The target is the quinol monooxygenase YgiN from Fodinibius.

Target sequence: MKNSDLVIMTTAEAKPGKQKTVQQALRDVAKAARSQSGCIEYNVFRSAENPAVTVNFERWGSKEERDTFLASEDVKKFASAVSDGFVESPQPVSYEILEEA

Starting nanobody, numbered sequentially along the chain: DVQLVESGGGLVQPGGSLRLSCAASGFTRRINQMGWFRQAPGKEREFIGGILFILDAAYYAVSVKGRFTISRDNSKNTLYLQMNSLRPEDTAVYYCAASTRLVFDDEEGFQYWGQGTLVTVSS

Modelled complex:
Amino acid sequence: MKNSDLVIMTTAEAKPGKQKTVQQALRDVAKAARSQSGCIEYNVFRSAENPAVTVNFERWGSKEERDTFLASEDVKKFASAVSDGFVESPQPVSYEILEEA
Amino acid sequence: DVQLVESGGGLVQPGGSLRLSCAASGFTRRINQMGWFRQAPGKEREFIGGILFILDAAYYAVSVKGRFTISRDNSKNTLYLQMNSLRPEDTAVYYCAASTRLVFDDEEGFQYWGQGTLVTVSS
Repeated sequence: MKNSDLVIMTTAEAKPGKQKTVQQALRDVAKAARSQSGCIEYNVFRSAENPAVTVNFERWGSKEERDTFLASEDVKKFASAVSDGFVESPQPVSYEILEEA
Repeated sequence: DVQLVESGGGLVQPGGSLRLSCAASGFTRRINQMGWFRQAPGKEREFIGGILFILDAAYYAVSVKGRFTISRDNSKNTLYLQMNSLRPEDTAVYYCAASTRLVFDDEEGFQYWGQGTLVTVSS
């Protein structure tokens, strides 16, 4: 794992009645992301305590590579599928790898 | 309710730069998308770019791609439009808009609108 890798985590909570649709869309966009050469990891985790809650974990070689994916038709399809499906607006958060010096 | 207030408009020379701000207030936690539109004199309002909150995904109309950058400050509920390499055809009233849905460039899907800020690009 390189120090320059872009790491992003996003927590989302699906609205009542929207869990199946939203979480299928999250799986679909993760599959699309993994096919991109700049995507190192893209995983979706569901909370064992509250199945409406998910965390996306992303790792990319660079911001530019992620930005290219974000402009893709696959992301447009994802956006359409999840539309008004969240309790509150999910917020991506960037992380740095905690490395040994 | 949600209120949007644009600022930062003004007169700028061709080739210049300008940064617009859109301050969002009120009940904003359900907003999932914000965008920028513009309306030149005598023309219909056109989408110029937006940001999907869930992925922080910015996207742009072809007419401004590579020259304009959209970003936001999560801590201040503020959307920014950085405009570079400005041209006379960029002269317009610029509007900030927001939606509780992810509607991409569909103007009818944006539920909240600012009053606009004028940008004039002239030598």

Every structure and outcome here reflects a computed view of the interface, not a laboratory measurement.

## Variant 1: Phe53Tyr

Phe53, in the binder's CDR2, only grazes the target loop from Ser89 to Pro92. Looking at Phe53Tyr, the predicted binding verdict is strongly unfavorable. The nanobody can no longer be placed reliably on the target. Such light contacts do not explain why an added hydroxyl costs so much, and the starting design remains the parent sequence.

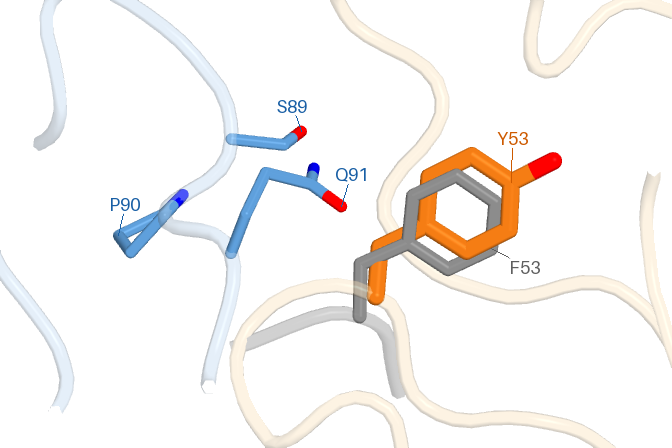
Phe53Tyr beside target Ser89, Pro90 and Gln91, with the old side chain gray, the new one orange and target residues blue. Here and below, any dashes link polar atoms that lie close in one sampled model; the text goes by what most predictions agree on, which may be fewer bonds.

## Variant 2: Leu52Met

Next door in CDR2, Leu52 just reaches Ala79 on a target helix. Against the parent sequence, Leu52Met likely wins on predicted binding. The methionine rests properly against Ala79, perhaps because its unbranched, flexible chain can close a gap that leucine leaves. Met52 is carried forward.

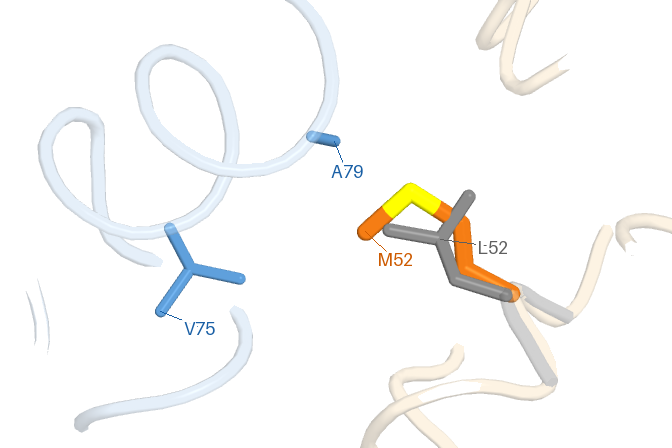
Leu52Met with target Val75 and Ala79.

## Variant 3: Ile54Phe

Ile54 of CDR2 sits in a hydrophobic patch formed by target Phe78, Phe86 and Pro90. According to the prediction, Ile54Phe makes the binder much worse at holding the target. The ring keeps those partners and also reaches target Thr10 and Leu26, but the binder's Leu55 loses target Val75. My reading is that, in this sequence, accommodating the ring unseats its neighbor. The parent sequence is unchanged.

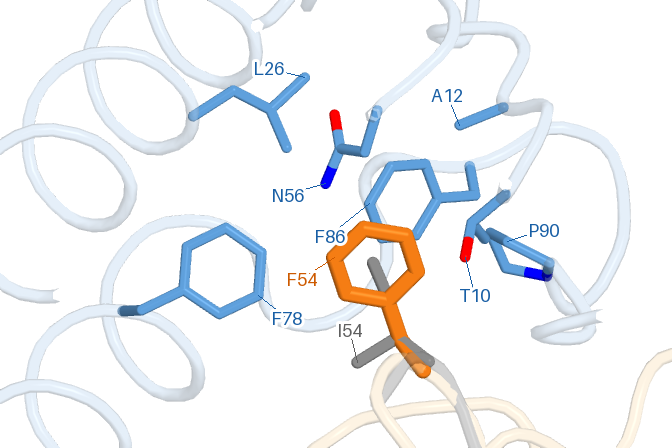
Ile54Phe among target Thr10, Leu26, Phe78, Phe86 and Pro90.

## Variant 4: Met52Phe

This substitution puts an aromatic ring where the binder's Met52 lies against target Ala79. With Met52Phe, predicted binding goes down sharply, and no dependable complex emerges. A rigid ring may be too bulky beside a helix that accommodates leucine and suits methionine better. Met52 stays.

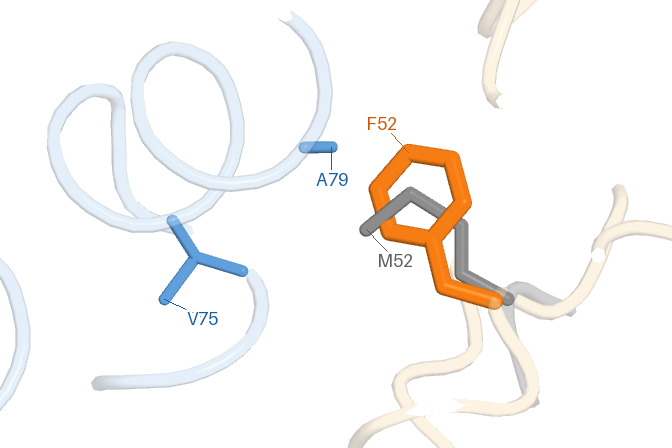
Met52Phe beside target Val75 and Ala79.

## Variant 5: Arg29His/Phe53Val

Arg29 of CDR1 lies along target Glu88, forms a salt bridge with it, and shares a backbone hydrogen bond with target Ser89. The binder's Phe53 skims the same loop. For Arg29His/Phe53Val, the computed binding verdict is strongly unfavorable, and the docking becomes uncertain. Histidine, shorter and mostly neutral, would be a poor partner for glutamate, but the loss cannot be assigned to either substitution. Neither is kept.

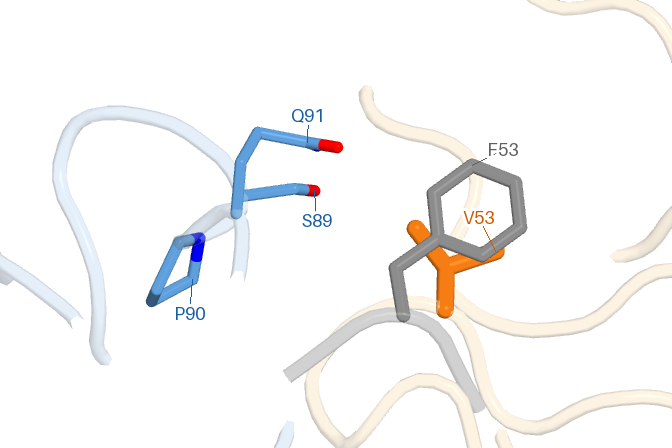
The Phe53Val substitution with target Ser89, Pro90 and Gln91.

## Variant 6: Ile54Leu

Leucine keeps the volume of the binder's Ile54 but moves its branch point, in the patch of target Phe78, Phe86 and Pro90. Against the parent sequence, Ile54Leu is predicted to lose heavily on binding and is dropped. There is no trustworthy arrangement to inspect, though the result suggests that shape matters here beyond simple hydrophobicity.

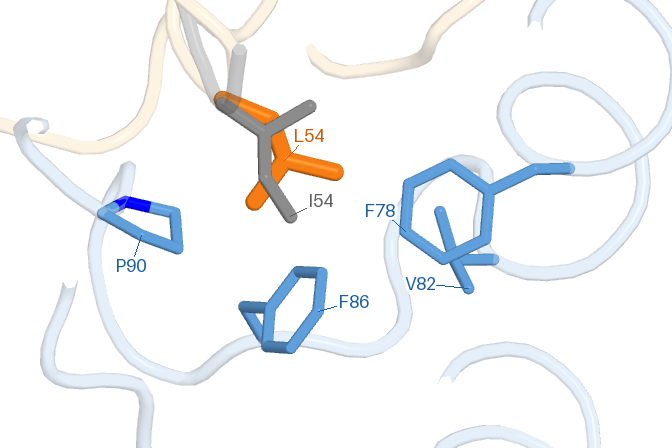
Ile54Leu with target Phe78, Val82, Phe86 and Pro90.

## Variant 7: Ile31Asn

Ile31 in CDR1 hydrogen-bonds to target Ser89 through its backbone. In the prediction, Ile31Asn leaves the binder worse at holding the target. The bond survives, while elsewhere binder Tyr59 meets target Ala71 and binder Leu55 leaves target Val75. The effect looks indirect, with isoleucine possibly supporting the conformation of the binder's loops. Ile31 is retained.

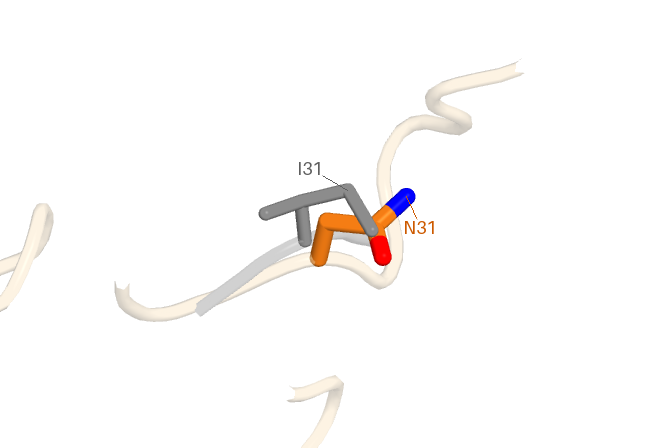
Ile31Asn, with no target residue near enough to be drawn.

## Variant 8: Arg30Ser

Arg30 of CDR1 sits near target Lys15, one positive charge beside another. With Arg30Ser, modelled binding goes down. The serine makes no persistent contact with the target. Removing a repulsion would ordinarily help, so the contacts do not account for this result. Arg30 stays.

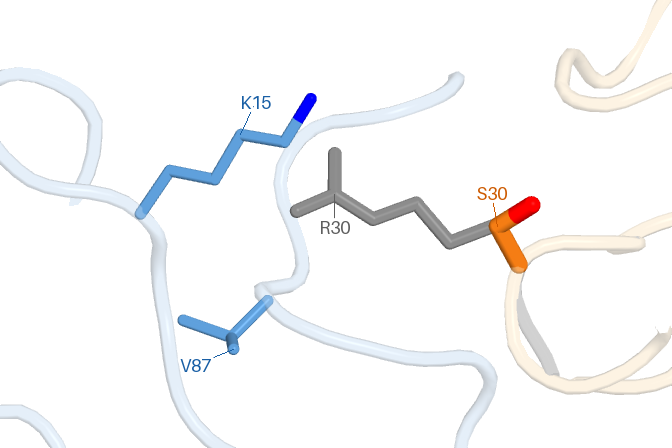
Arg30Ser near target Lys15 and Val87.

## Variant 9: Ile54Val

Valine preserves the beta branch of the binder's Ile54 but offers one carbon less to target Phe78, Phe86 and Pro90. Looking at Ile54Val, the predicted verdict on binding is unfavorable. Those partners all remain, and binder Arg101 gains a hydrogen bond to target Ser83. The smaller side chain probably fills the patch less completely, and it is not adopted.

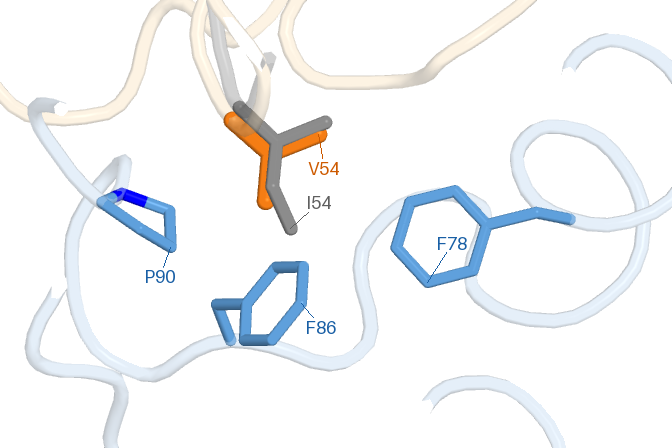
Ile54Val with target Phe78, Phe86 and Pro90.

## Variant 10: Asn32Lys

Asn32 of CDR1 rests against target Ser89 and hydrogen-bonds to it. Compared with the parent sequence, Asn32Lys is expected to lose on binding. The lysine forms a salt bridge with target Asp84 instead, and the interface shifts: binder Met52 and Ile54 pick up target Lys76 and Ala79, respectively. Meanwhile binder Arg29 loses its backbone bond to Ser89, binder Arg30 moves away from target Lys15, and binder Leu55 loses target Val75. The new ion pair seems not to repay the disturbance around Ser89, so Asn32 remains.

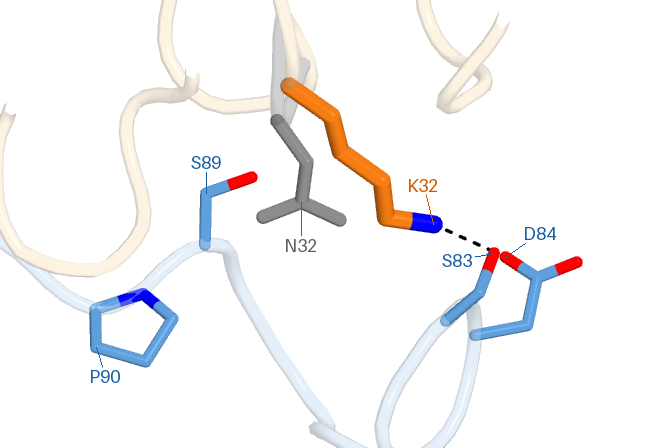
Asn32Lys with target Ser83, Asp84, Ser89 and Pro90.

## Variant 11: Arg101Ser

In CDR3, Arg101 leans on Asp84 in a target loop. According to the prediction, Arg101Ser makes the binder far worse at holding the target, and its position becomes ill defined. Serine lacks both the reach and the positive charge of arginine, either of which could matter beside an aspartate. The substitution is discarded.

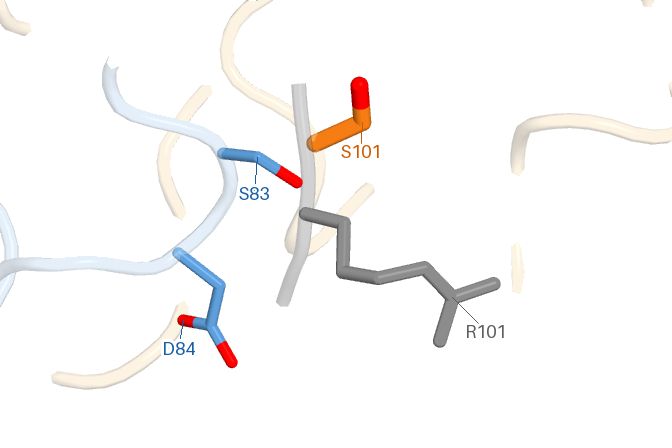
Arg101Ser beside target Ser83 and Asp84.

## Variant 12: Asp56Asn

Asp56 of CDR2 contacts target Pro92, and asparagine removes its charge with little change in shape. With Asp56Asn, computed binding drops steeply, leaving no convincing complex. A proline contact does not explain a need for negative charge, although the carboxylate might help organize CDR2 itself. The binder keeps Asp56.

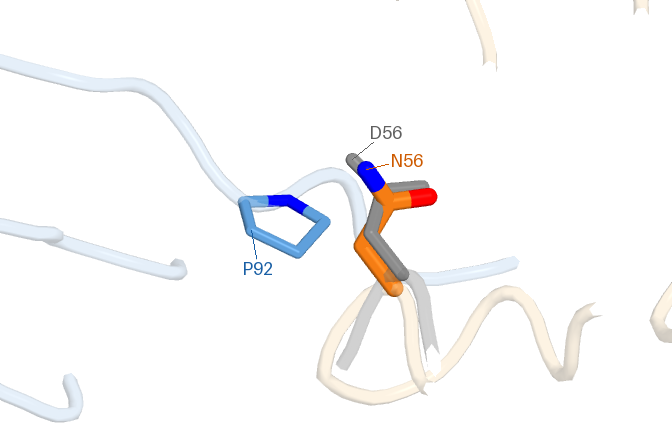
Asp56Asn next to target Pro92.

## Variant 13: Asn32Glu/Phe53Trp

Both binder positions face the same target loop, Asn32 bonding to its Ser89 and Phe53 brushing Ser89 through Pro92. The predicted binding verdict on Asn32Glu/Phe53Trp is strongly unfavorable, with no reliable placement of the nanobody. Glutamate would give up the amide and bring negative charge near target Asp84 and Glu88, but this variant alone cannot separate the substitutions. Neither goes forward.

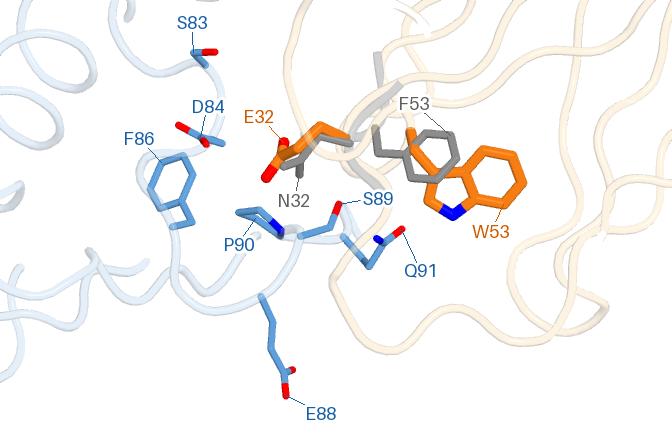
Asn32Glu/Phe53Trp laid onto the parent's pose, near target Asp84, Glu88, Ser89 and Pro90.

## Variant 14: Ala57Phe

The small Ala57 of CDR2 touches Leu70 on a target helix. Against the parent sequence, Ala57Phe likely loses on modelled binding. The ring spreads over target Asp67, Leu70 and Ala71, but binder Ile54 and Leu55 both lose target Phe78, and Leu55 also loses target Val75. The added bulk appears to prop CDR2 away from the hydrophobic patch. Ala57 is kept.

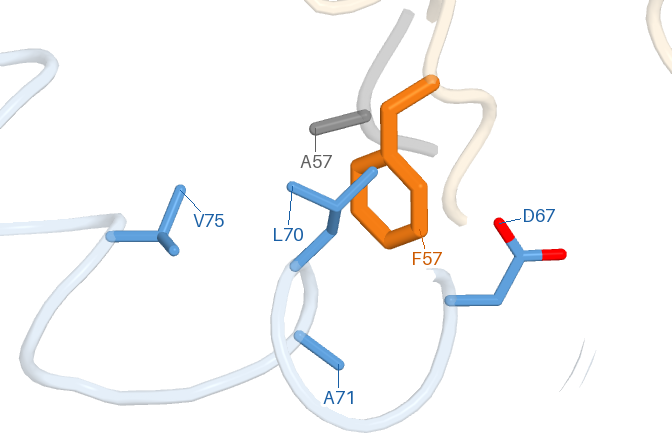
Ala57Phe with target Asp67, Leu70, Ala71 and Val75.

## Variant 15: Arg101Asp

Here the charge is reversed where the binder's Arg101 meets target Asp84. The prediction has Arg101Asp making the binder much worse at holding the target, with no settled binding mode. Repulsion between aspartates is plausible, but neutral serine also fares badly, so losing the arginine may be reason enough. The parent sequence stands.

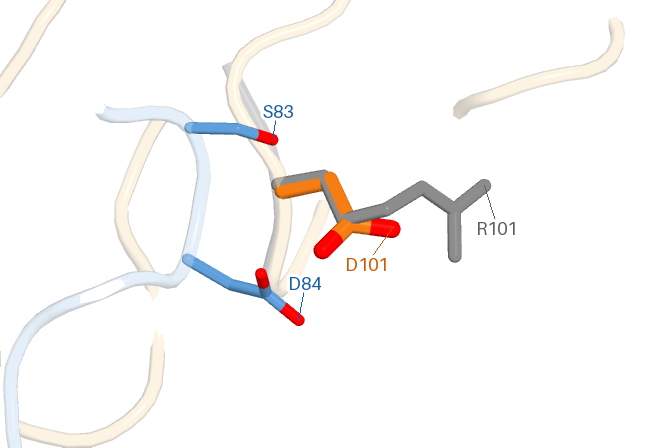
Arg101Asp laid onto the parent's pose, beside target Ser83 and Asp84.

## Variant 16: Ile54Phe/Leu55Phe

The binder's Ile54 contacts target Phe78, Phe86 and Pro90. Its neighbor Leu55 lies against target Leu70, Val75 and Phe78, with a backbone hydrogen bond to target Arg66. With Ile54Phe/Leu55Phe, predicted binding goes up, and both substitutions enter the parent sequence.

Phe54 adds target Thr10 and Leu26 to the isoleucine's partners, while Phe55 retains all of the leucine's, including Val75. Binder Met52, Tyr59 and Arg101 gain target Val75, Ala71 and Ser83, respectively, while binder Ala57 loses target Leu70 and binder Leu102 loses Ser83.

Variant 3 is the useful comparison, since it differs only in having leucine at position 55 and does far worse. The larger Phe55 may keep hold of the helical surface while Phe54 reaches deeper. Leu55Phe is never tried alone, so we cannot say whether it would help beside isoleucine.

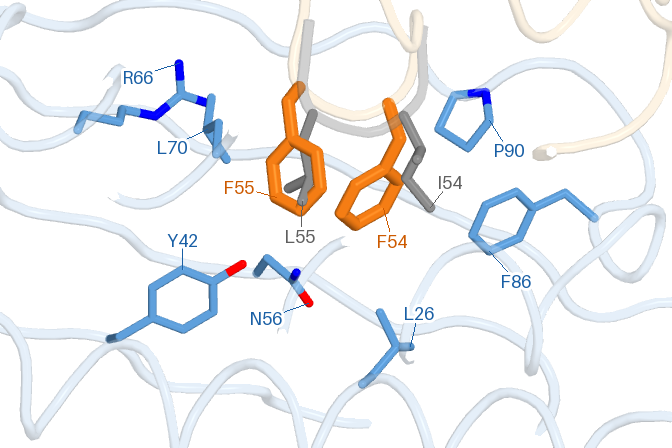
Ile54Phe/Leu55Phe among target Leu26, Tyr42, Asn56, Arg66, Leu70, Phe86 and Pro90.

## Variant 17: Phe53Trp

In the new parent sequence, binder Phe53 makes only glancing contact with target Ser89, Pro90 and Pro92. Looking at Phe53Trp, the computed binding verdict is about neutral. The indole settles against Ser89 to no evident benefit and is not carried forward. This tolerance casts suspicion on Asn32Glu in variant 13, although the surrounding CDR2 sequence has since changed.

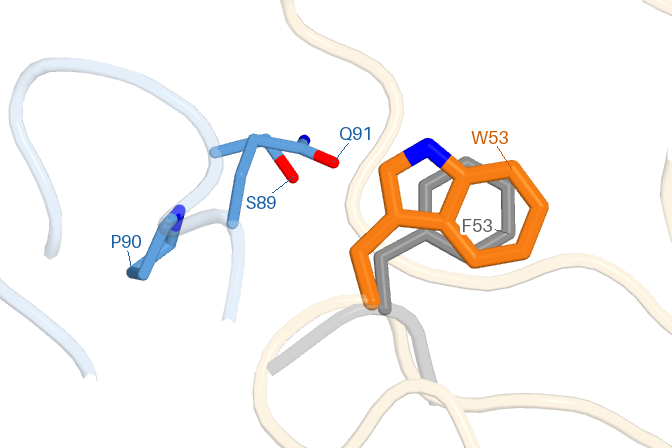
Phe53Trp beside target Ser89, Pro90 and Gln91.

## Variant 18: Phe53Ser

A small polar side chain now replaces binder Phe53, which skims target Ser89, Pro90 and Pro92. Against the parent sequence, Phe53Ser is predicted to win on binding and is kept. Serine touches the same residues just as lightly, but binder Phe54 now reaches target Asn56, and binder Phe55 lies against target Arg66. Removing a little-used ring may let its neighbors seat more fully. The earlier variant with valine here also carried Arg29His and lacked those aromatic neighbors, so it is not a clean test of size.

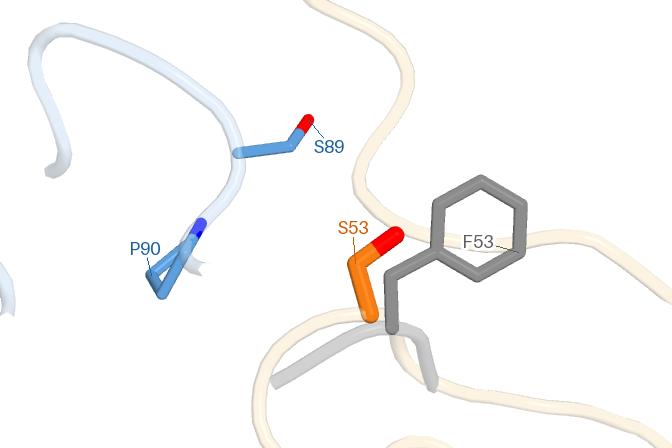
Phe53Ser beside target Ser89 and Pro90.

## The resulting design

The best design overall is variant 18, which carries Leu52Met/Phe53Ser/Ile54Phe/Leu55Phe. It is predicted to bind far better than the starting nanobody, and its interface is modelled with confidence.

Final sequence: DVQLVESGGGLVQPGGSLRLSCAASGFTRRINQMGWFRQAPGKEREFIGGIMSFFDAAYYAVSVKGRFTISRDNSKNTLYLQMNSLRPEDTAVYYCAASTRLVFDDEEGFQYWGQGTLVTVSS

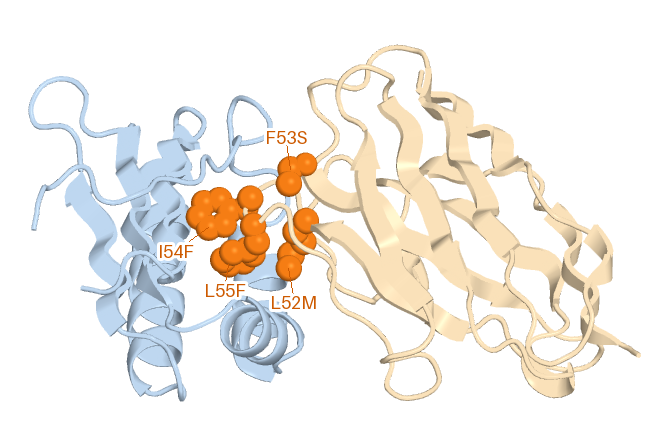
The whole final complex, with the target pale blue, the binder pale orange and the side chains that differ from the start as orange spheres.

## What this target wants from a binder

The predictions favor a hydrophobic CDR2 built around paired phenylalanines. Binder Phe54 occupies the pocket lined by target Thr10, Leu26, Asn56, Phe78, Phe86 and Pro90, while binder Phe55 covers target Arg66, Leu70, Val75 and Phe78. Beside them, they favor a flexible methionine at position 52 and, with the pair in place, a small serine at 53.

Around this center, the predictions favor keeping the binder's Arg29 to Asn32 stretch, which holds target Glu88 and Ser89 through a salt bridge and backbone hydrogen bonds. They also favor aspartate at binder position 56, a small residue at 57, and arginine at 101 against target Ser83 and Asp84. In the final complex, CDR3 also lays Leu102 and Phe104 along the target's helical surface and pairs Asp105 with target Lys76, though no variant tests these positions.

The predictions disfavor a ring at binder position 52 or 57, a charged replacement at 32, the loss of Arg101 and, at least in the starting sequence, tyrosine at 53. Every substitution tried at 54 alone also loses. Extra contacts at one residue are a poor guide when a neighbor gives up its own, and several losing variants share the loss of contact between binder position 55 and target Val75. Positions 54 and 55 are best designed together.